The target is the UPF0213 protein SAMN05421784_10485 from Enterobacterales.

Target sequence: MNIKESNWYIYLIRTQSGSLYTGITTDISRRLMQHASGKGAKALRGKGPLILVYQSLVKDRETALKVEYRIKKLSKRQKERLIMLQPLCITTYLVTFGLSEKFLTQSVNP

Starting nanobody, numbered sequentially along the chain: QVQLVESGGGLVQPGRSLRLSCAASGYTISGAIVAWYRQAPGKQRELVASIYRGDSTAYADSVKGRFTISRDNGKNTVYLQMNSLKPEDTAVYYCNVGALGYWGQGTQVTVSS

In silico complex, binder last:
């Protein structure tokens, strides 16, 4: 049973200007409505309409924090690729992405 | 090519109901993050209702208890059932699929006596 014991999520929001915001929460619905009403992140106030463009369940809070950190370090282009691909599991995506980047870098500079 | 087509809008009296449809072609709506937004004249487009992967839902306070978002995977369509309509619900309603980065053309809902 996937009993949602962790019930932690990573998510991305696109603002009206096209910028991307990364966050974590235990309740996507509540958090999105907080952001939309101006009661959430200061960075999102007045930036509506806000569009949820990605979400993924992660196993626990520690994982959510690590994933959030790594996604925030991605470039805009890399975040847009993530959004386009819509991976079901973000942790698998980030591991595969990291390996692919290392392989390409090593191939260019052996 | 991907298309989102909103329909079901119209002119109705207060207290009546309408069901909006967002039909997708070229894209599978099952499991997608889909939301309805609305924009009244002179106002910013605002979130009305969302349906997420696994079919959990969220609603703006102004419509909670009156509106219901749902998904029919067999028809590749998302619905917005709007009950107990009020004049302040008058707006163009837009369907948005978050991953696609674009909007449908919208459908006009006018609630007036």
């Amino acid at each position: 049973m996937n009993i949602k014991e962790s019930n932690w999520y990573i998510y991305l929001i696109r603002t009206q200007s096209g910028s991307l915001y990364t966050g974590i929460t235990t309740d996507i619905s509540r958090r999105l409505m907080q952001h939309a009403s101006g009661k959430g992140a200061k960075a999102l106030r007045g930036k509506g309409p806000l569009i949820l463009v990605y979400q993924s369940l992660v196993k626990d809070r520690e994982t959510a924090l690590k994933v959030e950190y790594r996604i925030k370090k991605l470039s805009k282009r890399q975040k847009e690729r993530l959004i386009m691909l819509q991976p079901l599991c973000i942790t698998t995506y980030l591991v595969t992405f990291g390996l692919s980047e290392k392989f390409l870098t090593q191939s260019v500079n052996p | 090519q991907v298309q989102l087509v909103e329909s079901g809008g119209g002119l109705v009296q207060p207290g009546r109901s309408l069901r909006l449809s967002c039909a997708a072609s070229g894209y599978t709506i099952s499991g997608a993050i889909v939301a309805w937004y609305r924009q009244a004249p002179g106002k910013q487009r605002e979130l009305v209702a969302s349906i997420y992967r696994g079919d959990s839902t969220a609603y703006a306070d102004s419509v909670k208890g009156r509106f219901t978002i749902s998904r029919d995977n067999g028809k590749n369509t998302v619905y917005l059932q709007m009950n107990s309509l009020k004049p302040e619900d008058t707006a163009v309603y837009y369907c948005n699929v978050g991953a696609l980065g674009y909007w449908g053309q919208g459908t006009q809902v006018t609630v007036s006596s």

All structures and binding effects here are computed, and only experiments could confirm them.

## Mutant 1: position 33

What does I to L at position 33 do to the binder's affinity for the target? It is predicted to lower it, so the starting design remains the reference, the best design so far.

In CDR1, leucine meets the same target strand residues as isoleucine: L52, Y54 and Q55. But the binder settles differently, and its Y37 loses contact with target P49 and a hydrogen bond to the L50 backbone, though new contacts form elsewhere. Isoleucine, branched closer to the backbone, may fit this strand better.

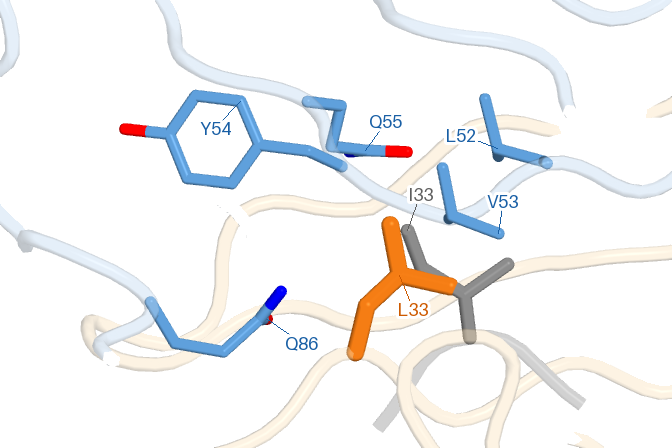
I to L at position 33 near target L52, Y54 and Q55, with the old side chain gray, the new one orange and target residues blue. Each close-up shows one of several predicted models, with close polar atoms joined by dashes; the text counts only contacts that most of the models share.

## Mutant 2: position 50

What's the likely effect of S to A at position 50? Likely a gain in binding, and this mutant becomes the reference.

Either residue at this CDR2 position only grazes target L32, so the contacts do not explain the gain. Removing a hydroxyl beside a hydrophobic side chain may reduce the cost of shedding water.

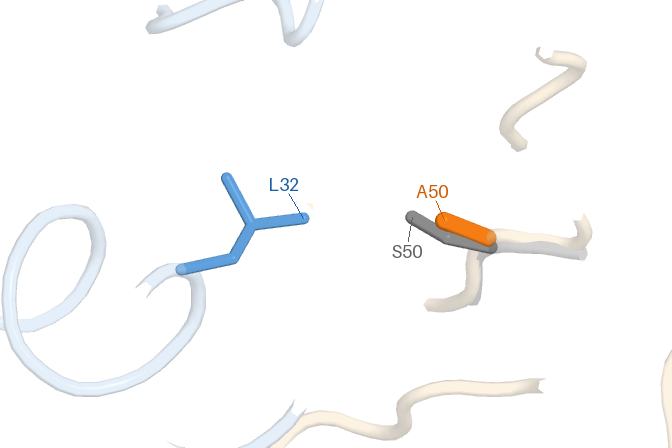
S to A at position 50, beside target L32.

## Mutant 3: positions 57, 59 and 96

Do T to V at position 57, Y to F at position 59 and N to F at position 96 together improve affinity? No, predicted affinity falls sharply.

In the reference, binder T57 hydrogen-bonds through its backbone to target S29, Y59 brushes target M33, and N96 in CDR3 rests against target I51. The mutant cannot be placed reliably on the target. A phenyl ring at 96 might crowd I51, but no single mutation can be blamed.

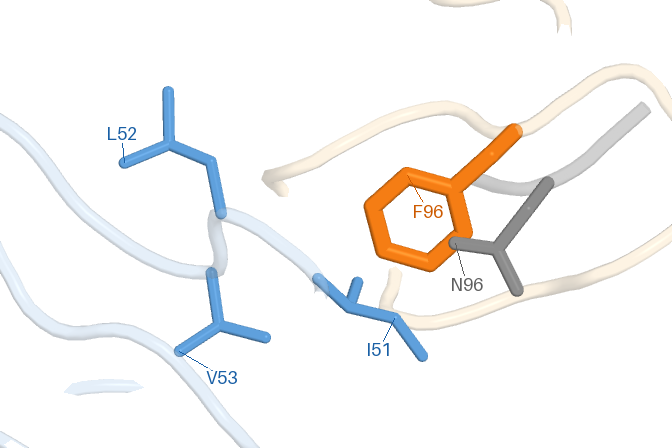
N to F at position 96, with target I51, L52 and V53.

## Mutant 4: positions 59, 96 and 98

Please excuse the basic question, but what do Y to P at position 59, N to F at position 96 and G to Y at position 98 do to affinity? They greatly reduce the predicted affinity.

Again no dependable binding arrangement emerges. Binder N96 and G98 lie along the target strand from I51 to V53, where aromatic rings may not fit. Proline could also distort the binder's backbone.

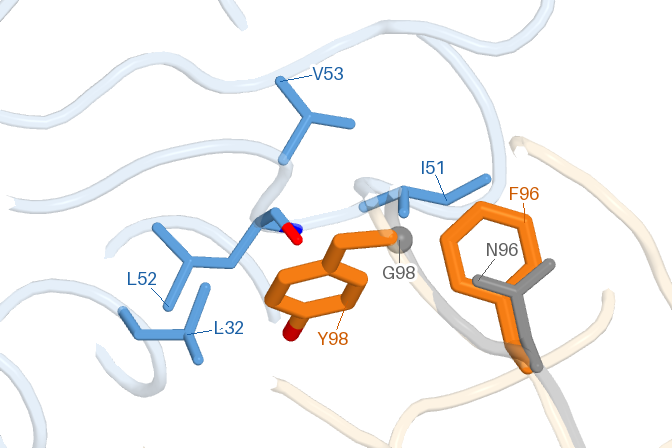
G to Y at position 98 and N to F at position 96, laid onto the reference pose near target I51, L52 and V53.

## Mutant 5: positions 57, 58 and 59

What consequence do T to Y at position 57, A to I at position 58 and Y to K at position 59 have for binding? Modelled binding becomes much weaker.

Binder residue 57 loses its backbone hydrogen bond to target S29. I58 keeps alanine's contacts with target S29 and M33 and adds L32, while K59 stays marginal. Contacts also appear elsewhere, yet the added bulk may sit poorly against this target helix.

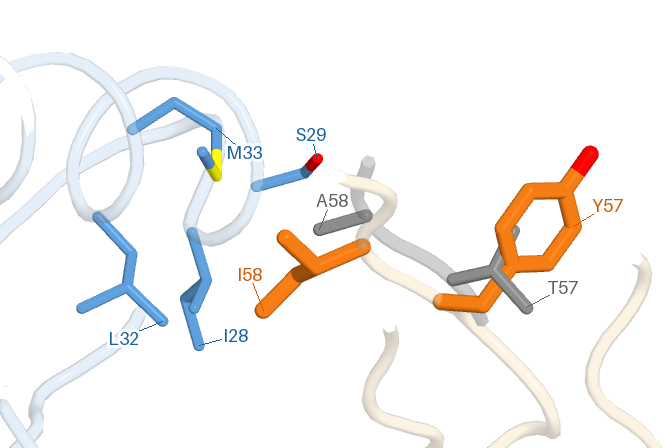
A to I at position 58 and T to Y at position 57, with target I28, S29, L32 and M33.

## Mutant 6: positions 53, 59 and 96

True or false: compared with the reference, R to K at position 53, Y to L at position 59 and N to L at position 96 change binding very little. False; predicted binding deteriorates greatly.

Binder R53 skims target Q55 and L88, whereas lysine skims Q86, P87 and L88. Binder L59 and L96 keep their predecessors' contacts with target M33 and I51. Such small differences leave the loss unexplained, although lysine does offer fewer hydrogen-bond donors than arginine.

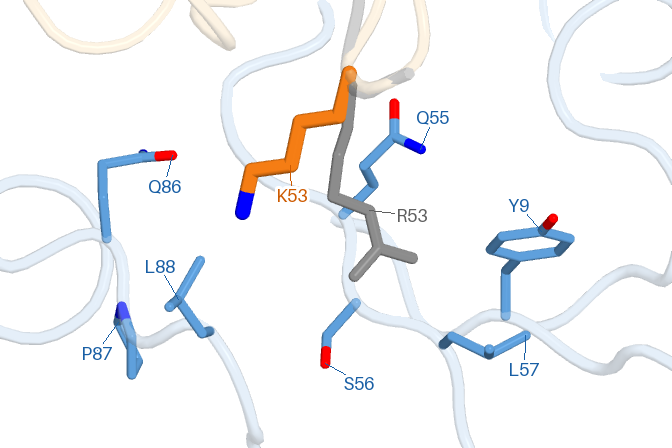
R to K at position 53, near target Q55, Q86, P87 and L88.

## Mutant 7: positions 33, 52 and 59

What do I to T at position 33, Y to N at position 52 and Y to E at position 59 do to affinity? They lower it steeply in the prediction.

Binder T33 gives up target Y54, reaches I28 and hydrogen-bonds to Q55. Binder N52 makes only glancing contacts where tyrosine lay against target I28 and L52, and E59 remains peripheral. The binder repositions, exchanging several other contacts. Polar side chains probably cover this hydrophobic patch poorly.

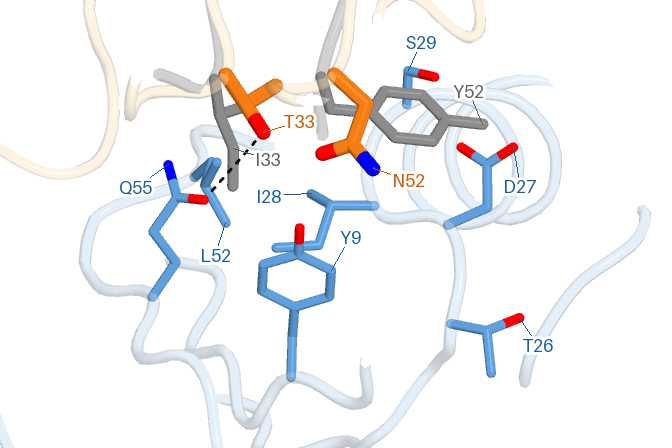
Y to N at position 52 and I to T at position 33, with the old binder laid onto the new pose near target I28, L52 and Q55.

## Mutant 8: position 54

What's the likely effect of G to S at position 54? Likely a large loss in binding.

Neither residue touches the target consistently, so contacts offer no explanation. Glycine permits backbone angles that other residues disfavor, and the CDR2 turn may depend on them.

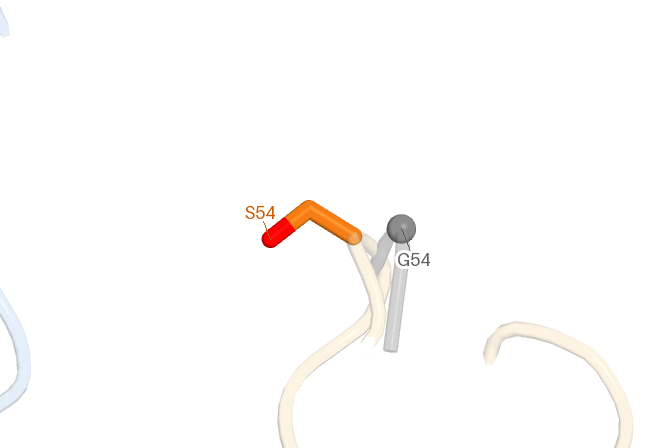
G to S at position 54, with no target residue close enough to draw.

## Mutant 9: positions 52, 53 and 98

Do Y to W at position 52, R to I at position 53 and G to A at position 98 add up to a gain in affinity? No, computed affinity drops heavily.

The bound arrangement becomes too uncertain to read contacts from. Tryptophan might overfill the space beside target I28 and L52, isoleucine lacks arginine's polar tip near target Q55, and alanine adds bulk beside the target strand. Any of these could contribute.

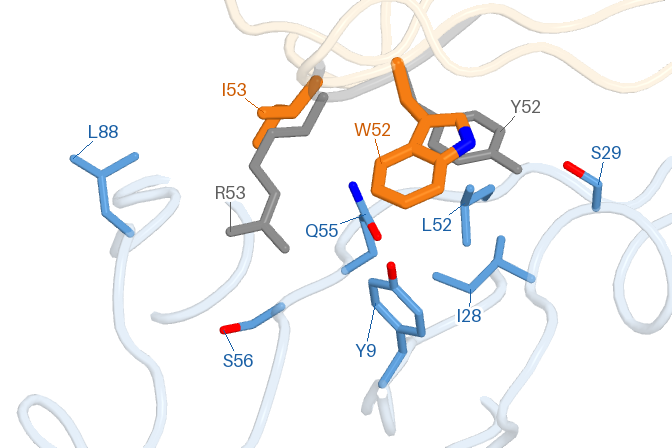
Y to W at position 52 and R to I at position 53, laid onto the reference pose near target I28, L52, Q55 and L88.

## Mutant 10: position 58

If a basic question may be excused, what does A to T at position 58 do to affinity? It is expected to reduce it.

Threonine keeps the contacts with target S29 and M33 and adds a hydrogen bond to S29. However, binder T57 loses its backbone bond to S29, and binder L47 loses target M33. A branched side chain may be too wide here.

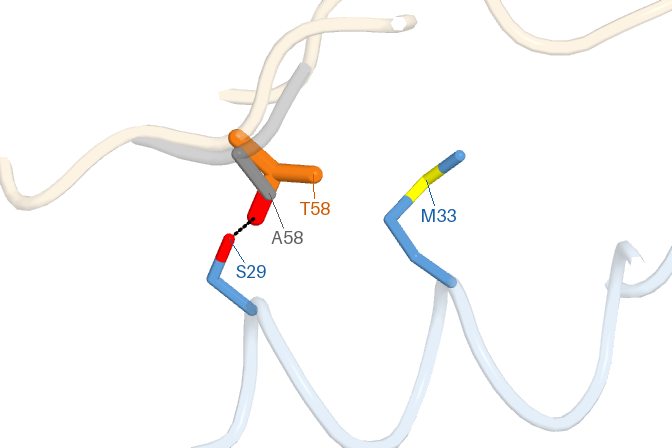
A to T at position 58, against target S29 and M33.

## Mutant 11: position 59

What consequence does Y to W at position 59 have for binding? Predicted binding becomes weaker.

Like tyrosine, tryptophan only brushes target M33, and neighboring binder A58 now loses its contact with that methionine. The larger ring may disturb the local fit while adding nothing itself.

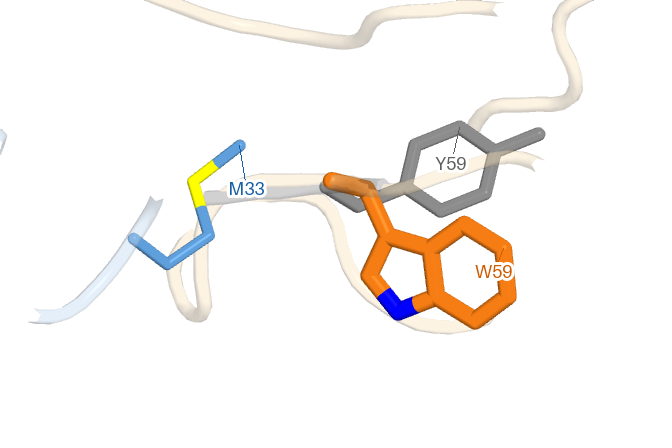
Y to W at position 59, near target M33.

## Mutant 12: position 33

True or false: with binder A50 now in place, I to L at position 33 changes binding very little. False; modelled binding deteriorates markedly.

Leucine retains target L52 and Y54 and adds V53, so no lost contact accounts for the result. Since leucine fares worse in both backgrounds, shape probably matters here as well as hydrophobicity.

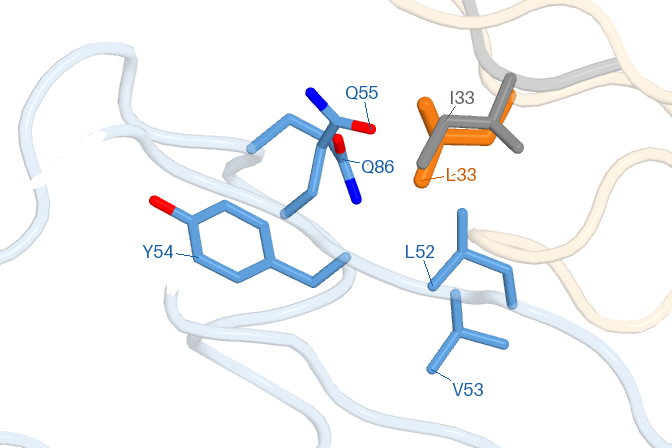
I to L at position 33, with target L52, V53, Y54 and Q55.

## Mutant 13: position 58

What does A to S at position 58 do to affinity? It raises the predicted affinity, and this mutant becomes the reference.

Serine touches target S29 and M33 as alanine does. Binder T57 loses its bond to S29, but binder R53 now lies against target Q55 and forms hydrogen bonds with it. The benefit may therefore be indirect, with a small, unbranched residue letting CDR2 settle toward the target strand.

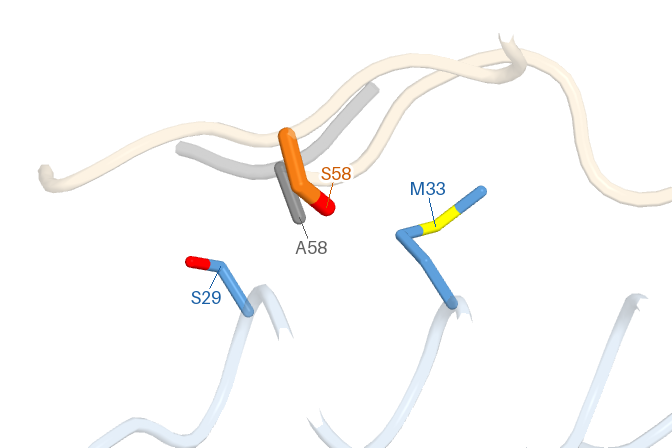
A to S at position 58, against target S29 and M33.

## Mutant 14: position 33

What's the likely effect of I to S at position 33? Likely a severe loss in binding.

Isoleucine covers target L52, Y54 and Q55, but serine scarcely reaches L52. Binder framework residues R45 and L47 also lose target P49 and L32, respectively. A small polar side chain probably leaves a gap that loosens the wider interface.

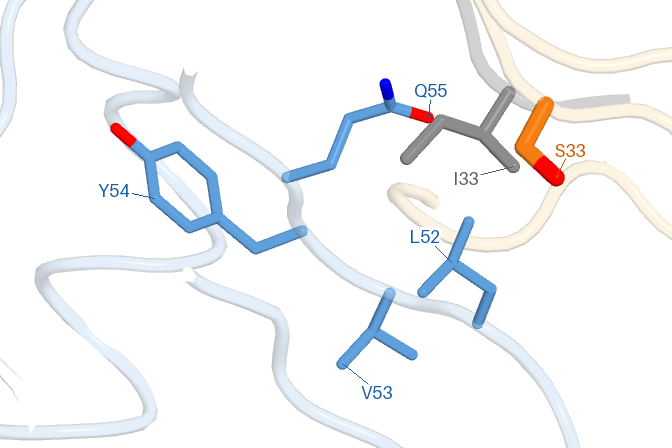
I to S at position 33, facing target L52, V53, Y54 and Q55.

## Mutant 15: positions 52, 58 and 59

Is the combination of Y to L at position 52, S to A at position 58 and Y to M at position 59 a gain in affinity? Yes, predicted affinity improves, and all three mutations enter the reference.

Binder Y52 spans target I28, S29, L32 and L52, whereas leucine keeps just I28. Binder A58 still meets target S29 and M33, M59 stays marginal, and T57 regains its backbone bond to S29. A compact hydrophobic residue may suit I28 better, though this mutant cannot separate the contributions.

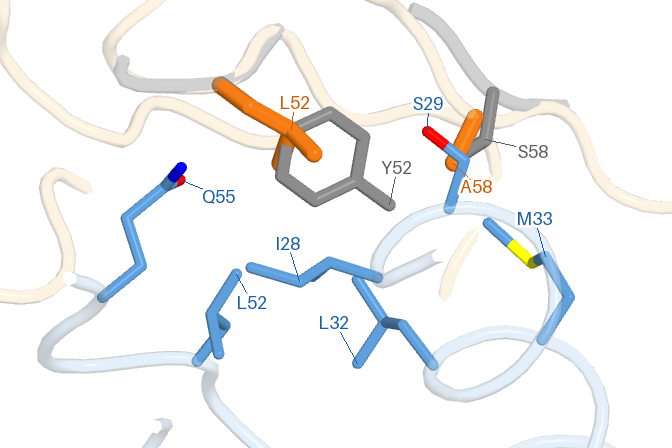
Y to L at position 52 and S to A at position 58, with target I28, S29, L32 and M33.

## Mutant 16: position 59

Forgive a simple question, but what does M to L at position 59 do to affinity? It leaves the computed affinity about the same, and the reference keeps methionine.

Both side chains only skim target M33, so exchanging similarly sized hydrophobic groups probably alters little.

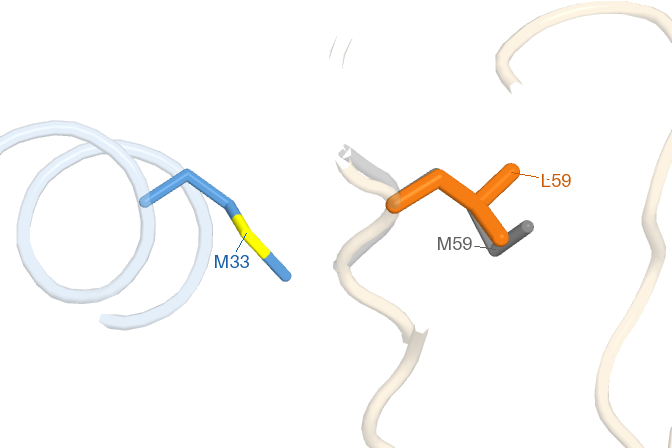
M to L at position 59, near target M33.

## Mutant 17: position 59

What consequence does M to Y at position 59 have for binding? Essentially none is predicted, and methionine stays.

The restored tyrosine is just as peripheral to target M33. This suggests that methionine contributes little to the gain in mutant 15.

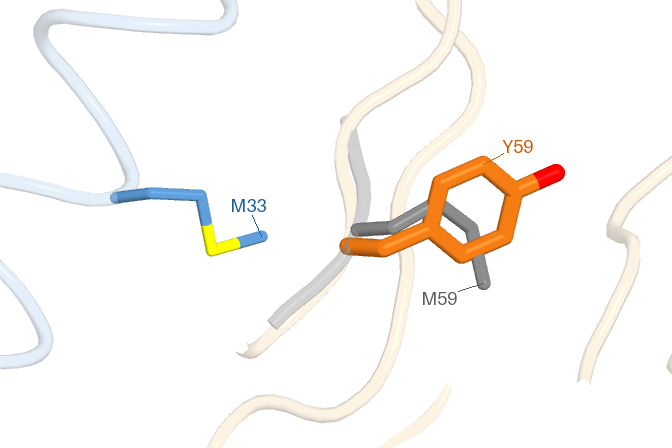
M to Y at position 59, near target M33.

## Mutant 18: position 58

True or false: compared with the reference, A to S at position 58 changes binding very little. True, according to the prediction, so alanine stays.

Serine keeps target S29 and M33 and adds a hydrogen bond to the S29 backbone. Its earlier advantage does not recur, perhaps because binder R53 already engages target Q55. With positions 58 and 59 each making little difference, leucine at binder position 52 is the likeliest source of the gain in mutant 15, though it is never tested alone.

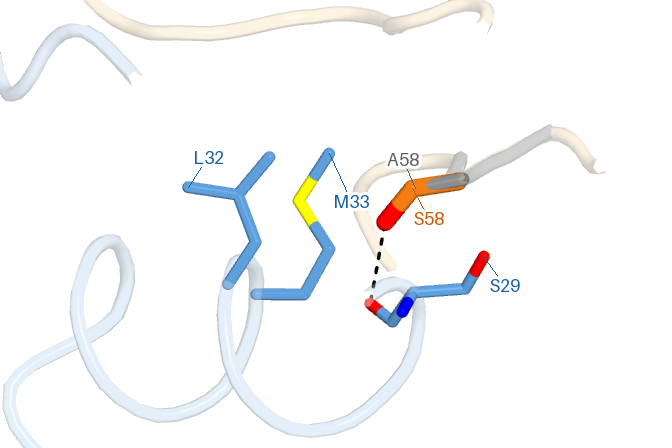
A to S at position 58, with target S29, L32 and M33.

## What this target wants

The best design is mutant 15, which differs from the start by S to A at position 50, Y to L at position 52 and Y to M at position 59. It is predicted to bind far better, with a confidently modelled interface.

Final sequence: QVQLVESGGGLVQPGRSLRLSCAASGYTISGAIVAWYRQAPGKQRELVAAILRGDSTAMADSVKGRFTISRDNGKNTVYLQMNSLKPEDTAVYYCNVGALGYWGQGTQVTVSS

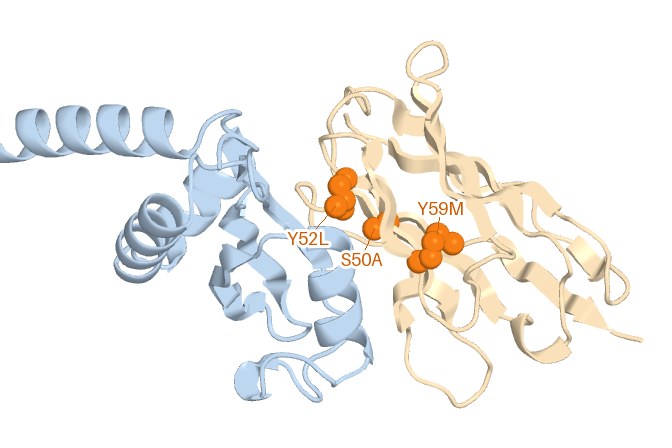
The final complex, with the target pale blue, the binder pale orange and side chains that differ from the start as orange spheres.

Along the target strand, the predictions favor isoleucine at binder position 33, covering target L52, Y54 and Q55. Binder R53 adds hydrogen bonds to target Q55, Q86 and P87, and binder N96 and A99 meet target I51 and Q86. The framework contributes too, with binder Y37 and W103 against target P49 to I51, and L47 against target L32, M33 and A36.

Facing the target helix, the predictions favor compact binder side chains: alanine at 50, leucine at 52 against target I28, and alanine or serine at 58, beside the backbone bond from binder T57 to target S29. Position 59 accepts methionine, leucine or tyrosine.

They disfavor leucine or serine at 33, serine in place of G54, threonine at 58 and tryptophan at 59. Larger residues at 57, 96 and 98 and replacements of R53 also fare badly, but only combinations test them. Throughout, a close fit appears to matter more than an extra contact.